# Nanobody substitutions against a Nocardia DUF1876 protein

A lone tryptophan sat near the start of the target chain, where a strand gave way to a loop. The surrounding site was mostly strands, bearing histidines, small polar side chains and hydrophobic groups. The target was a DUF1876 domain-containing protein from Nocardia, possibly just one domain of it, and the binder was a 123-residue nanobody. No binding measurements were involved; every structure and outcome here was predicted.

Target sequence: MSSLTFWAEPAVLSTSDATITVGAGEVDGGRHDGAERVALVVHTRSASGDITHGSAHLTAAQVTDLIVALTDARDALETDISGIGGAR

Starting nanobody: QLQLVESGGGLVQAGGSLRLSCTASGFTYLMGWFRQGPGKEREFVASIYVPSGDTYYADSVKGRFTISRDNAKNTLYLQMNSLKSEDTAVYYCAASMTFTDDPGSSEDDYKYWGKGTRVTVSS

Here is the predicted structure of the unmutated complex.
């Protein structure tokens, strides 16, 4: 089990059934103790009302990859009417 | 630095109710209540993740205590109902900028602490 301490107030995104928190900080404990990472924390509520959470601690390179993936997904959503998702 | 100020402690009869407050001087990610009874180690009571509003409770207080937060006032609350003599303790507000999978497992996750407010439950 590891945790991350945010250096500053993280960004918060809320949907109808989830809260996503994104911020940079330092990993506390575990194999990567002291590493500088971006935490992506997802808090979800199931249809039954159960609350769960999960996190990933990303390197800067992994954040770059995630940004590309998110951009591609957004583009696919916006261009789906044309029958060709995710213009390149 | 971040300052936490508790209030609302006092003397109450068993079966009664009391509401504790804790005002934070700045942003917090995780906030919680701990308590230390006479001759006992300090123990977790309840916590809340500020962004999500997700709450966690010790088994001994589930169903009787409710943690909540007023984000506009940076104020954490603990509503304590159906109080028992075993609830007599000094109650501490605690806070952190740390995400953890188990917010009740260790005090070490909480970097900031108030001075505490005393609750006495008489029978």
């Amino acid at each position: 089990m590891s945790s991350l301490t945010f250096w500053a107030e993280p960004a918060v995104l809320s949907t109808s059934d989830a809260t996503i928190t994104v911020g940079a900080g330092e990993v506390d404990g575990g194999r990567h103790d002291g590493a500088e990472r971006v935490a992506l924390v997802v808090h979800t509520r199931s249809a039954s009302g159960d609350i769960t959470h999960g996190s990933a601690h990303l390197t800067a390179a992994q954040v770059t990859d995630l940004i590309v993936a998110l951009t591609d997904a957004r583009d696919a959503l916006e261009t789906d009417i044309s029958g060709i998702g995710g213009a390149r | 630095q971040l300052q936490l100020v508790e209030s609302g402690g006092g003397l109450v009869q068993a079966g009664g109710s009391l509401r504790l407050s804790c005002t934070a001087s700045g942003f917090t990610y995780l906030m919680g209540w701990f308590r230390q009874g006479p001759g006992k180690e300090r123990e977790f009571v309840a916590s809340i993740y500020v962004p999500s509003g997700d709450t966690y409770y010790a088994d001994s207080v589930k169903g009787r205590f409710t943690i909540s937060r007023d984000n506009a006032k940076n104020t954490l609350y603990l509503q304590m109902n159906s109080l028992k003599s075993e609830d007599t303790a000094v109650y501490y507000c605690a806070a952190s900028m740390t995400f953890t999978d188990d917010p009740g497992s260790s005090e070490d996750d909480y970097k900031y602490w108030g001075k505490g407010t005393r609750v006495t439950v008489s029978s």

Each step made one or two substitutions in the parent sequence, meaning the best design up to that point, and was judged against it. Residues were numbered sequentially along each chain, without an antibody numbering scheme.

Step 1. Once M97F was made in CDR3, the nanobody's third binding loop, the predicted interaction with the target stayed about the same. A flexible methionine became a rigid aromatic ring, but neither the starting design nor the variant could be placed reliably on the target. The parent sequence was retained.

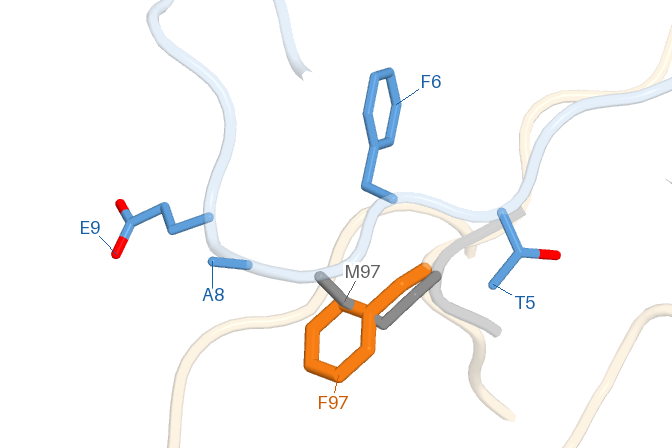
M97F beside target T5, F6, A8 and E9, with the old side chain in gray, the new one in orange and target residues in blue. Only one of the repeated predictions is pictured each time, with dashes for its possible hydrogen bonds; the text follows the consensus of the predictions, so the two can differ.

Step 2. Binding was examined for the CDR3 pair F99V and D102F, and the computed result was rough parity with the parent sequence. One position lost a ring while the other traded a charge for one. The binding mode remained uncertain, and neither substitution was kept.

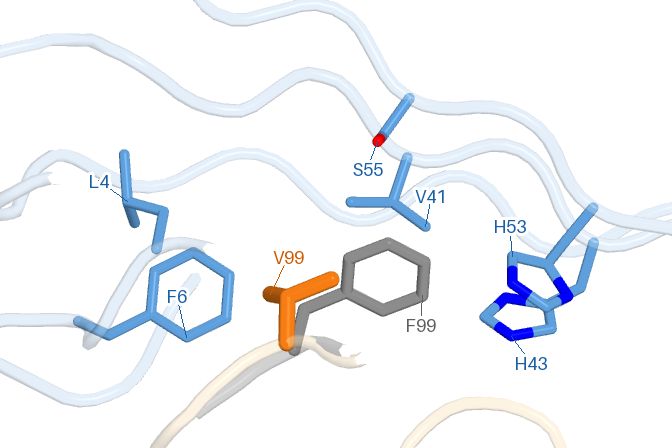
F99V with target L4, F6, V41, H43, H53 and S55.

Step 3. The predicted effect of Y49T, at the start of CDR2, was a reduction in binding. Threonine retained a hydroxyl but lacked tyrosine's reach and broad ring. With no dependable model of the complex, the loss could not be traced to a contact, and the tyrosine stayed.

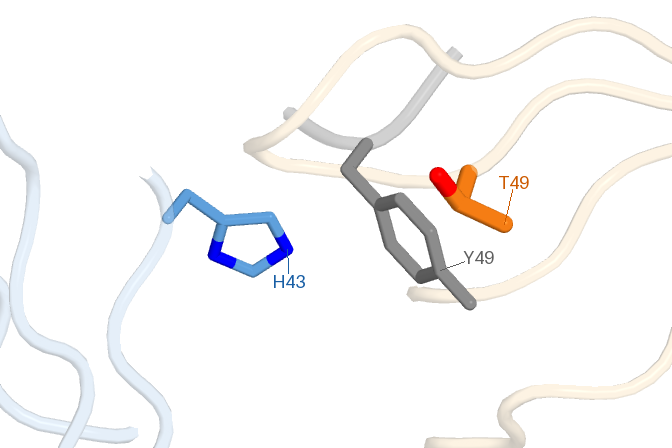
Y49T shown with target H43.

Step 4. Mutant Y49A showed diminished binding in the model. This cut the same side chain back to a methyl group, again without giving a trustworthy placement. Two smaller replacements had now fared worse, suggesting that the ring was useful, and the parent sequence stood.

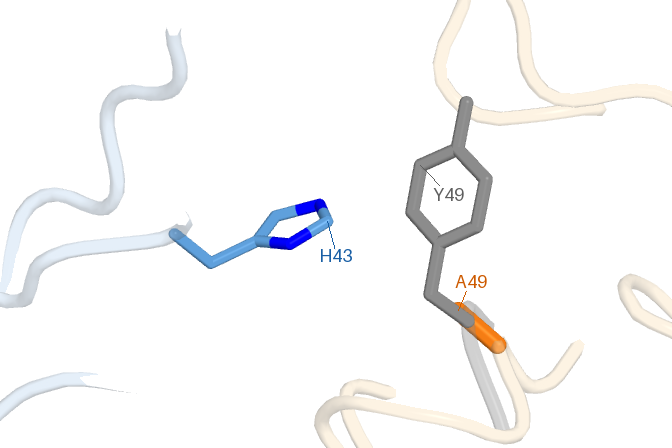
Y49A shown with target H43.

Step 5. Next came D102Q, and predicted affinity worsened. Glutamine removed a negative charge from CDR3 and lengthened the side chain while keeping it polar. The complex was too uncertain to explain the decline, and the substitution was dropped.

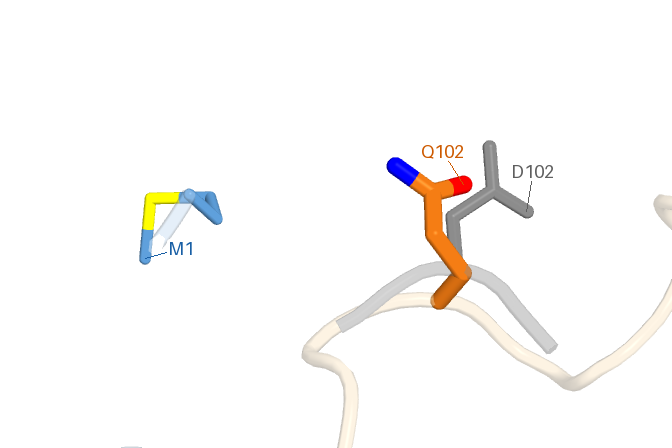
D102Q shown with target M1.

Step 6. Our calculations indicated that Y29F, in CDR1, disfavored complex formation. Only a hydroxyl was removed, which hinted at a role for that group, although no partner could be assigned to it. The starting design remained the parent sequence.

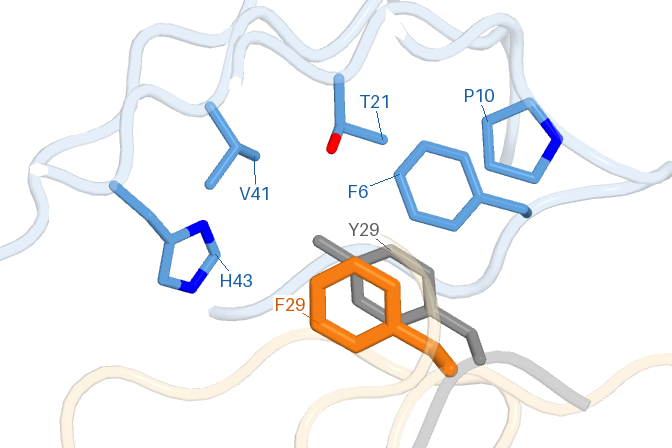
Y29F among target F6, P10, T21, V41 and H43.

Step 7. Once F99D was made, the predicted interaction was greatly strengthened. The nanobody now took up a well-defined position, with the backbone of its D99 hydrogen-bonded to the backbone of target L4. The aspartate also lay against target F6, V41 and H53, and formed a hydrogen bond to that histidine. A short polar side chain plausibly suited this partly polar spot better than a bulky ring, allowing the two backbones to meet. This variant became the parent sequence.

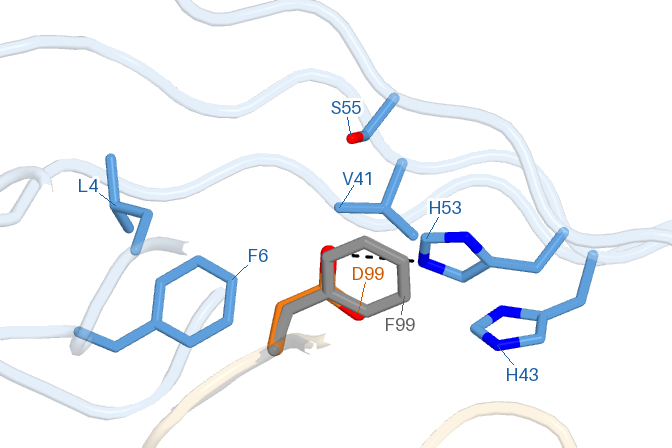
F99D with target L4, F6, V41, H43, H53 and S55.

Step 8. For the D102Y variant, computed binding showed a gain over the parent sequence. The aspartate had made no consistent contact, whereas the tyrosine rested on target I51 and made a backbone hydrogen bond to target H53. Covering the hydrophobic isoleucine with a ring may have supplied the benefit. Other contacts shifted too: binder Y29 gained a hydrogen bond to target H43, while binder D99 gained one to the backbone of target L4 and gave up its bond and packing with target H53. D102Y was carried forward.

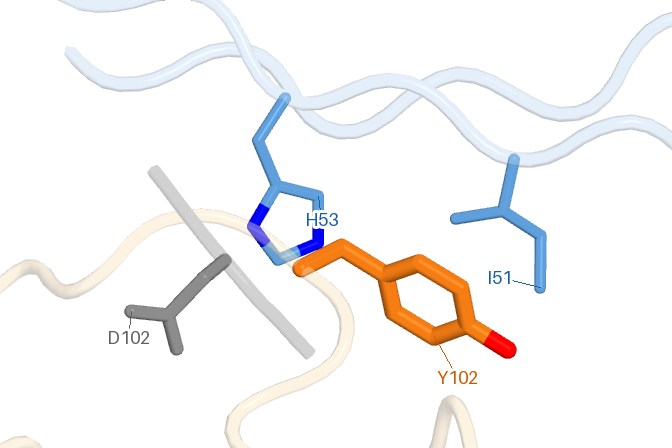
D102Y beside target I51 and H53.

Step 9. The effect of Y29F, judged against this newer parent sequence, was a reduction in predicted binding. Tyrosine had touched target F6 and hydrogen-bonded to target H43. Phenylalanine lost that bond while packing more widely, against target F6, P10, T21 and V41. Binder D54 picked up a bond to target H43, but binder S52 and D54 both lost packing. As in step 6, the hydroxyl seemed to matter, and the extra nonpolar contact apparently could not replace it. Y29 stayed.

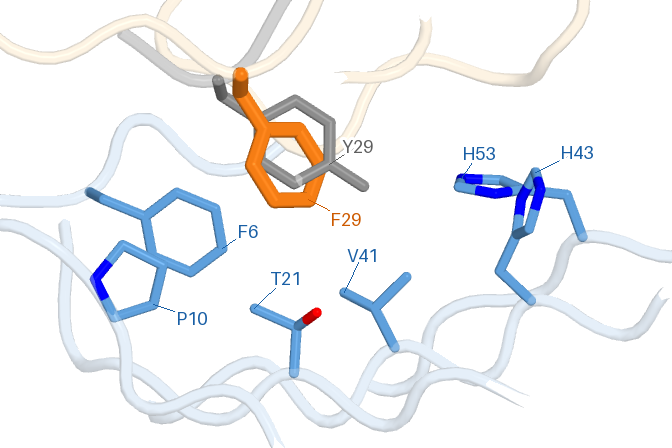
Y29F among target F6, P10, T21, V41, H43 and H53.

Step 10. The double mutant T98N and D101S showed enhanced binding in the model. Binder T98 had leaned on target S3 and L4 and hydrogen-bonded to target T5; the asparagine bonded to target S3 and D28 instead. Binder D101 had only grazed target M1 and H53, and the serine had no steady partner. Meanwhile, binder Y29 switched its hydrogen bond from target H43 to T21 and settled against target P10 and T21. The new amide, the removed charge or both could have helped, and the two substitutions were carried forward together.

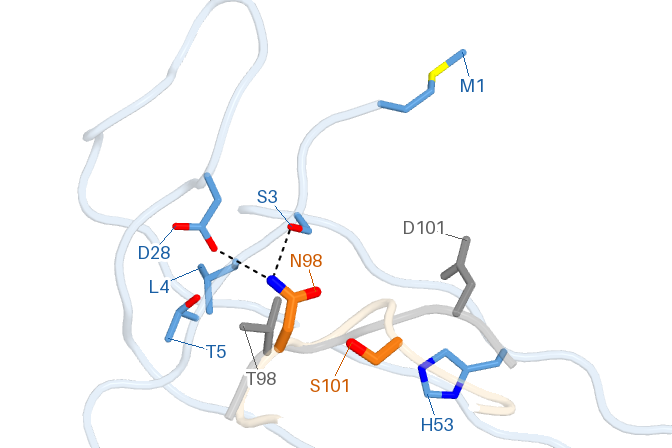
T98N and D101S with target M1, S3, L4, T5, D28 and H53.

Step 11. With M97R, predicted affinity improved. Both methionine and arginine made the same backbone-to-backbone hydrogen bond with target F6, and the only added contact was elsewhere, between binder F27 and the target's tryptophan, W7. The arginine formed no salt bridge with the target, so its own contacts did not explain the gain. It joined the parent sequence.

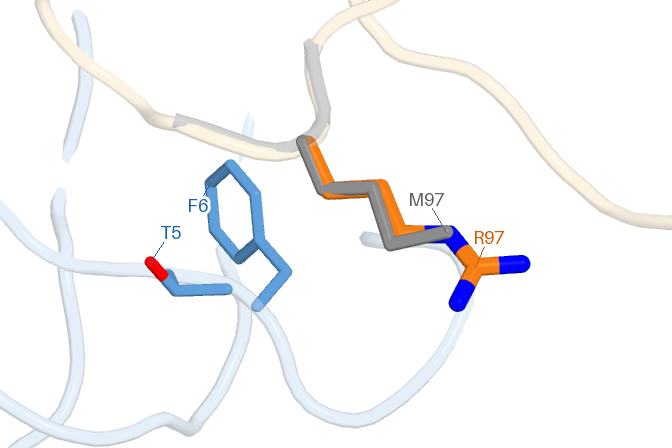
M97R beside target T5 and F6.

Step 12. Our calculations indicated that P51E, in CDR2, strongly disfavored complex formation. Proline had nestled against target V12 and T21. Glutamate kept only the valine contact and brought a negative charge close to target E9, while binder Y29 lost its hold on target P10 and T21. Repulsion probably contributed, though losing proline's compact, rigid ring may have been costly in itself. The substitution was discarded.

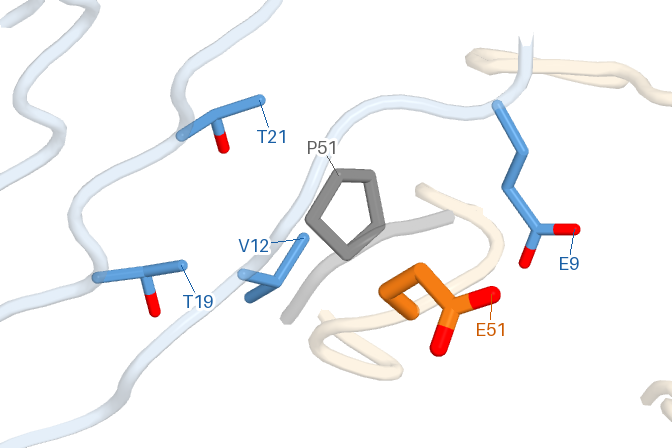
P51E with target E9, V12, T19 and T21.

Step 13. Once Y49T was made in the current parent sequence, the predicted interaction was severely undermined. The tyrosine had lain across target H43 and H53, but threonine scarcely reached the first of them. Binder Y29 again lost its contacts with target P10 and T21. Together with steps 3 and 4, this suggested that a large ring was needed to span the histidines, and Y49 was retained.

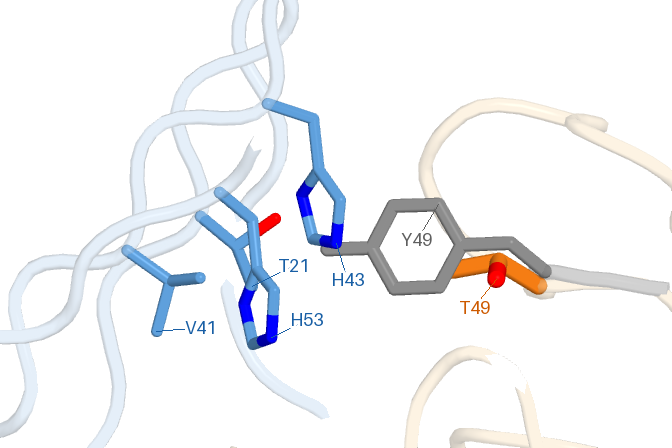
Y49T with target T21, V41, H43 and H53.

Step 14. Binding was examined for P51M combined with R97S, and the computed result was a large loss. Methionine touched target E9, P10 and V12 but gave up proline's contact with target T21. Serine preserved the backbone bond to target F6. In CDR1, binder F27 came away from target W7 and A8, and binder Y29 from target P10. The longer methionine may have displaced these rings, but the two substitutions could not be judged separately. Neither was kept.

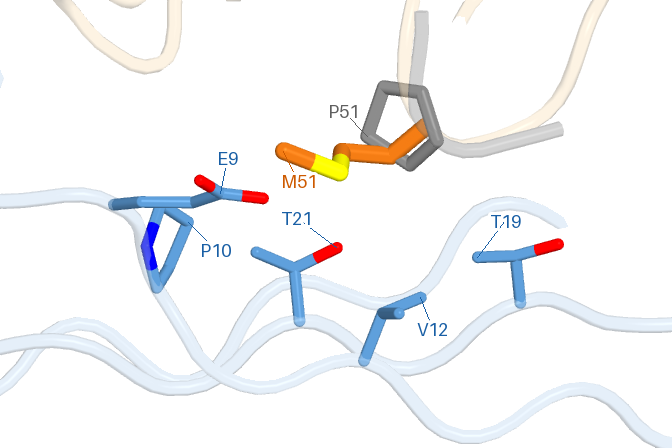
P51M with target E9, P10, V12, T19 and T21.

Step 15. The predicted effect of D99Y was a sharp reduction in binding. In the parent sequence, D99 was tied to the backbone of target L4 and also hydrogen-bonded to target H53, S55 and H57. Tyrosine touched a wider patch and still bonded to the last two, but lost the bonds to L4 and H53. Binder Y49 and Y102 also stopped packing against target H53. Like the original phenylalanine, this ring was probably too bulky to let the backbones pair, and the aspartate stayed.

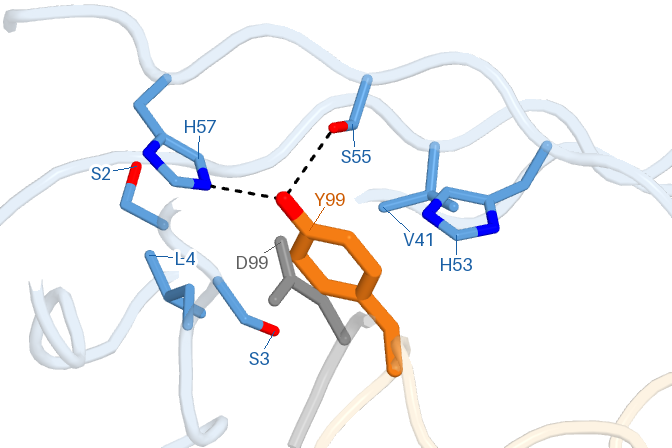
D99Y among target S2, S3, L4, V41, H53, S55 and H57.

Step 16. The CDR2 mutant carrying P51A and S52N showed greatly diminished binding in the model. Alanine reached target V12 but no longer T21. Asparagine stayed against target T19 and hydrogen-bonded to it, giving up serine's bond to target H43. Either substitution could have been responsible, although every variant lacking binder P51 had lost that position's contact with target T21 and fared much worse. The pair was set aside.

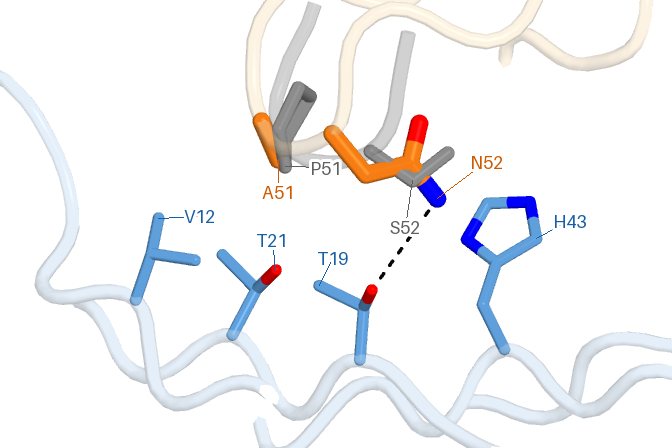
P51A and S52N with target V12, T19, T21 and H43.

Step 17. With N98V, predicted affinity was roughly maintained. Asparagine had hydrogen-bonded to target S3, D28 and the backbone of L4, whereas valine merely brushed target S3, L4 and T5. The contacts did not explain why so little changed. Perhaps those bonds only just repaid the cost of taking polar groups out of water, a further reason not to credit step 10 to asparagine alone. The parent sequence kept N98.

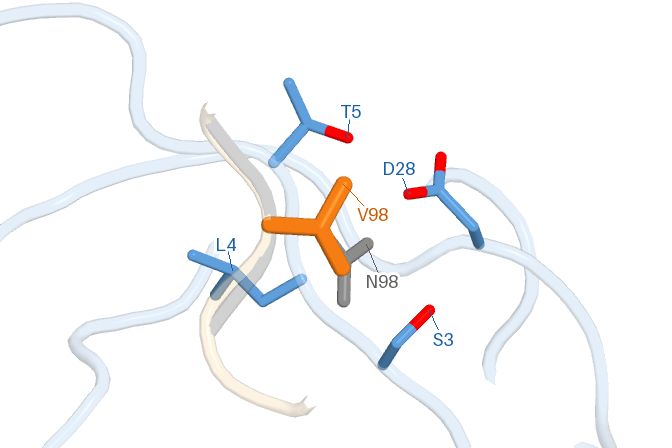
N98V beside target S3, L4, T5 and D28.

Step 18. Our calculations indicated that N98F together with D99L strongly disfavored complex formation. Phenylalanine replaced the asparagine's hydrogen bonds with packing against target T5. Leucine kept the backbone pairing with target L4 and touched target V41, but lost the aspartate's other bonds, including those to target S55 and H57. Binder F27 and Y29 lost contacts as well. Since position 98 had tolerated valine, leucine was the likelier cause, though the larger phenylalanine could not be excluded. Both were dropped.

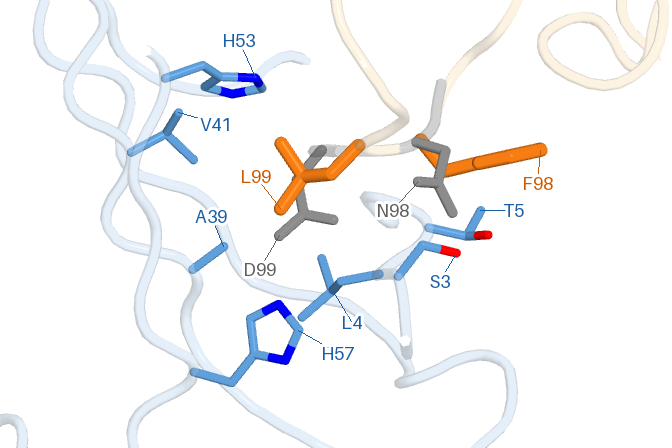
N98F and D99L with target S3, L4, T5, A39, V41, H53 and H57.

Step 19. Once R97K and D99Y were made, the predicted interaction was greatly weakened. The nanobody could no longer be positioned with confidence, leaving nothing to compare with its earlier backbone bonds to target F6 and L4. Lysine conserved the positive charge, and D99Y alone had been very damaging in step 15, so the tyrosine probably accounted for much of the loss. The parent sequence was unchanged.

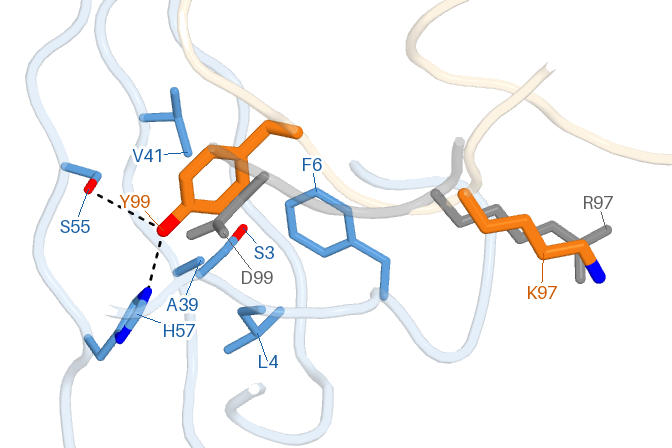
R97K and D99Y with target S3, L4, F6, A39, V41, S55 and H57.

The best design overall was the one from step 11, carrying M97R, T98N, F99D, D101S and D102Y. Its predicted binding ranked far above that of the start, and its interface was modelled with confidence.

Final nanobody: QLQLVESGGGLVQAGGSLRLSCTASGFTYLMGWFRQGPGKEREFVASIYVPSGDTYYADSVKGRFTISRDNAKNTLYLQMNSLKSEDTAVYYCAASRNDTSYPGSSEDDYKYWGKGTRVTVSS

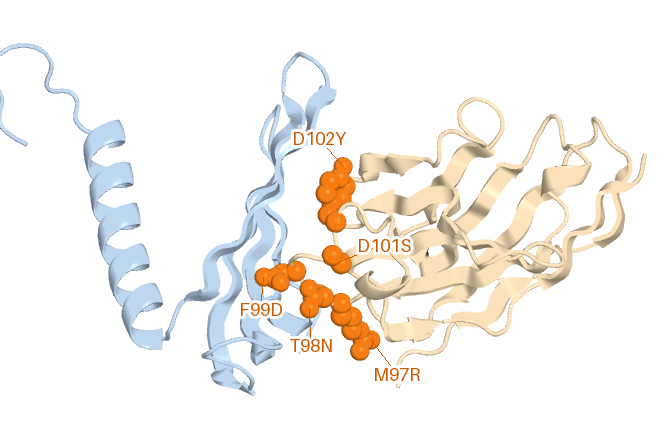
The whole final complex, with the target in pale blue, the binder in pale orange and side chains that differ from the start as orange spheres.

Against this target, the predictions favored a CDR3 that paired its backbone with target L4 and F6, through binder positions 99 and 97. The clearest preference was for aspartate at 99, small enough to fit and able to hydrogen-bond to target S55 and H57. Tyrosine was favored at binder position 102, covering target H43, I51 and H53. Arginine was preferred to methionine at 97 for unclear reasons, while 98 accepted asparagine or valine.

In the other loops, the models favored binder Y29 with its hydroxyl intact, the ring of Y49 across target H43 and H53, and the compact P51 against target V12 and T21. Binder F27 lay along target F6 to E9, binder S52 bonded to target H43, and binder D54 formed a salt bridge with target R45, though none of these three was varied alone. The predictions argued against bulky or hydrophobic side chains at binder position 99, small ones at 49, and replacing the proline at 51, including with an acid near target E9. Touching more of the target did not improve predicted binding when it cost the hydrogen bonds at positions 29 or 99.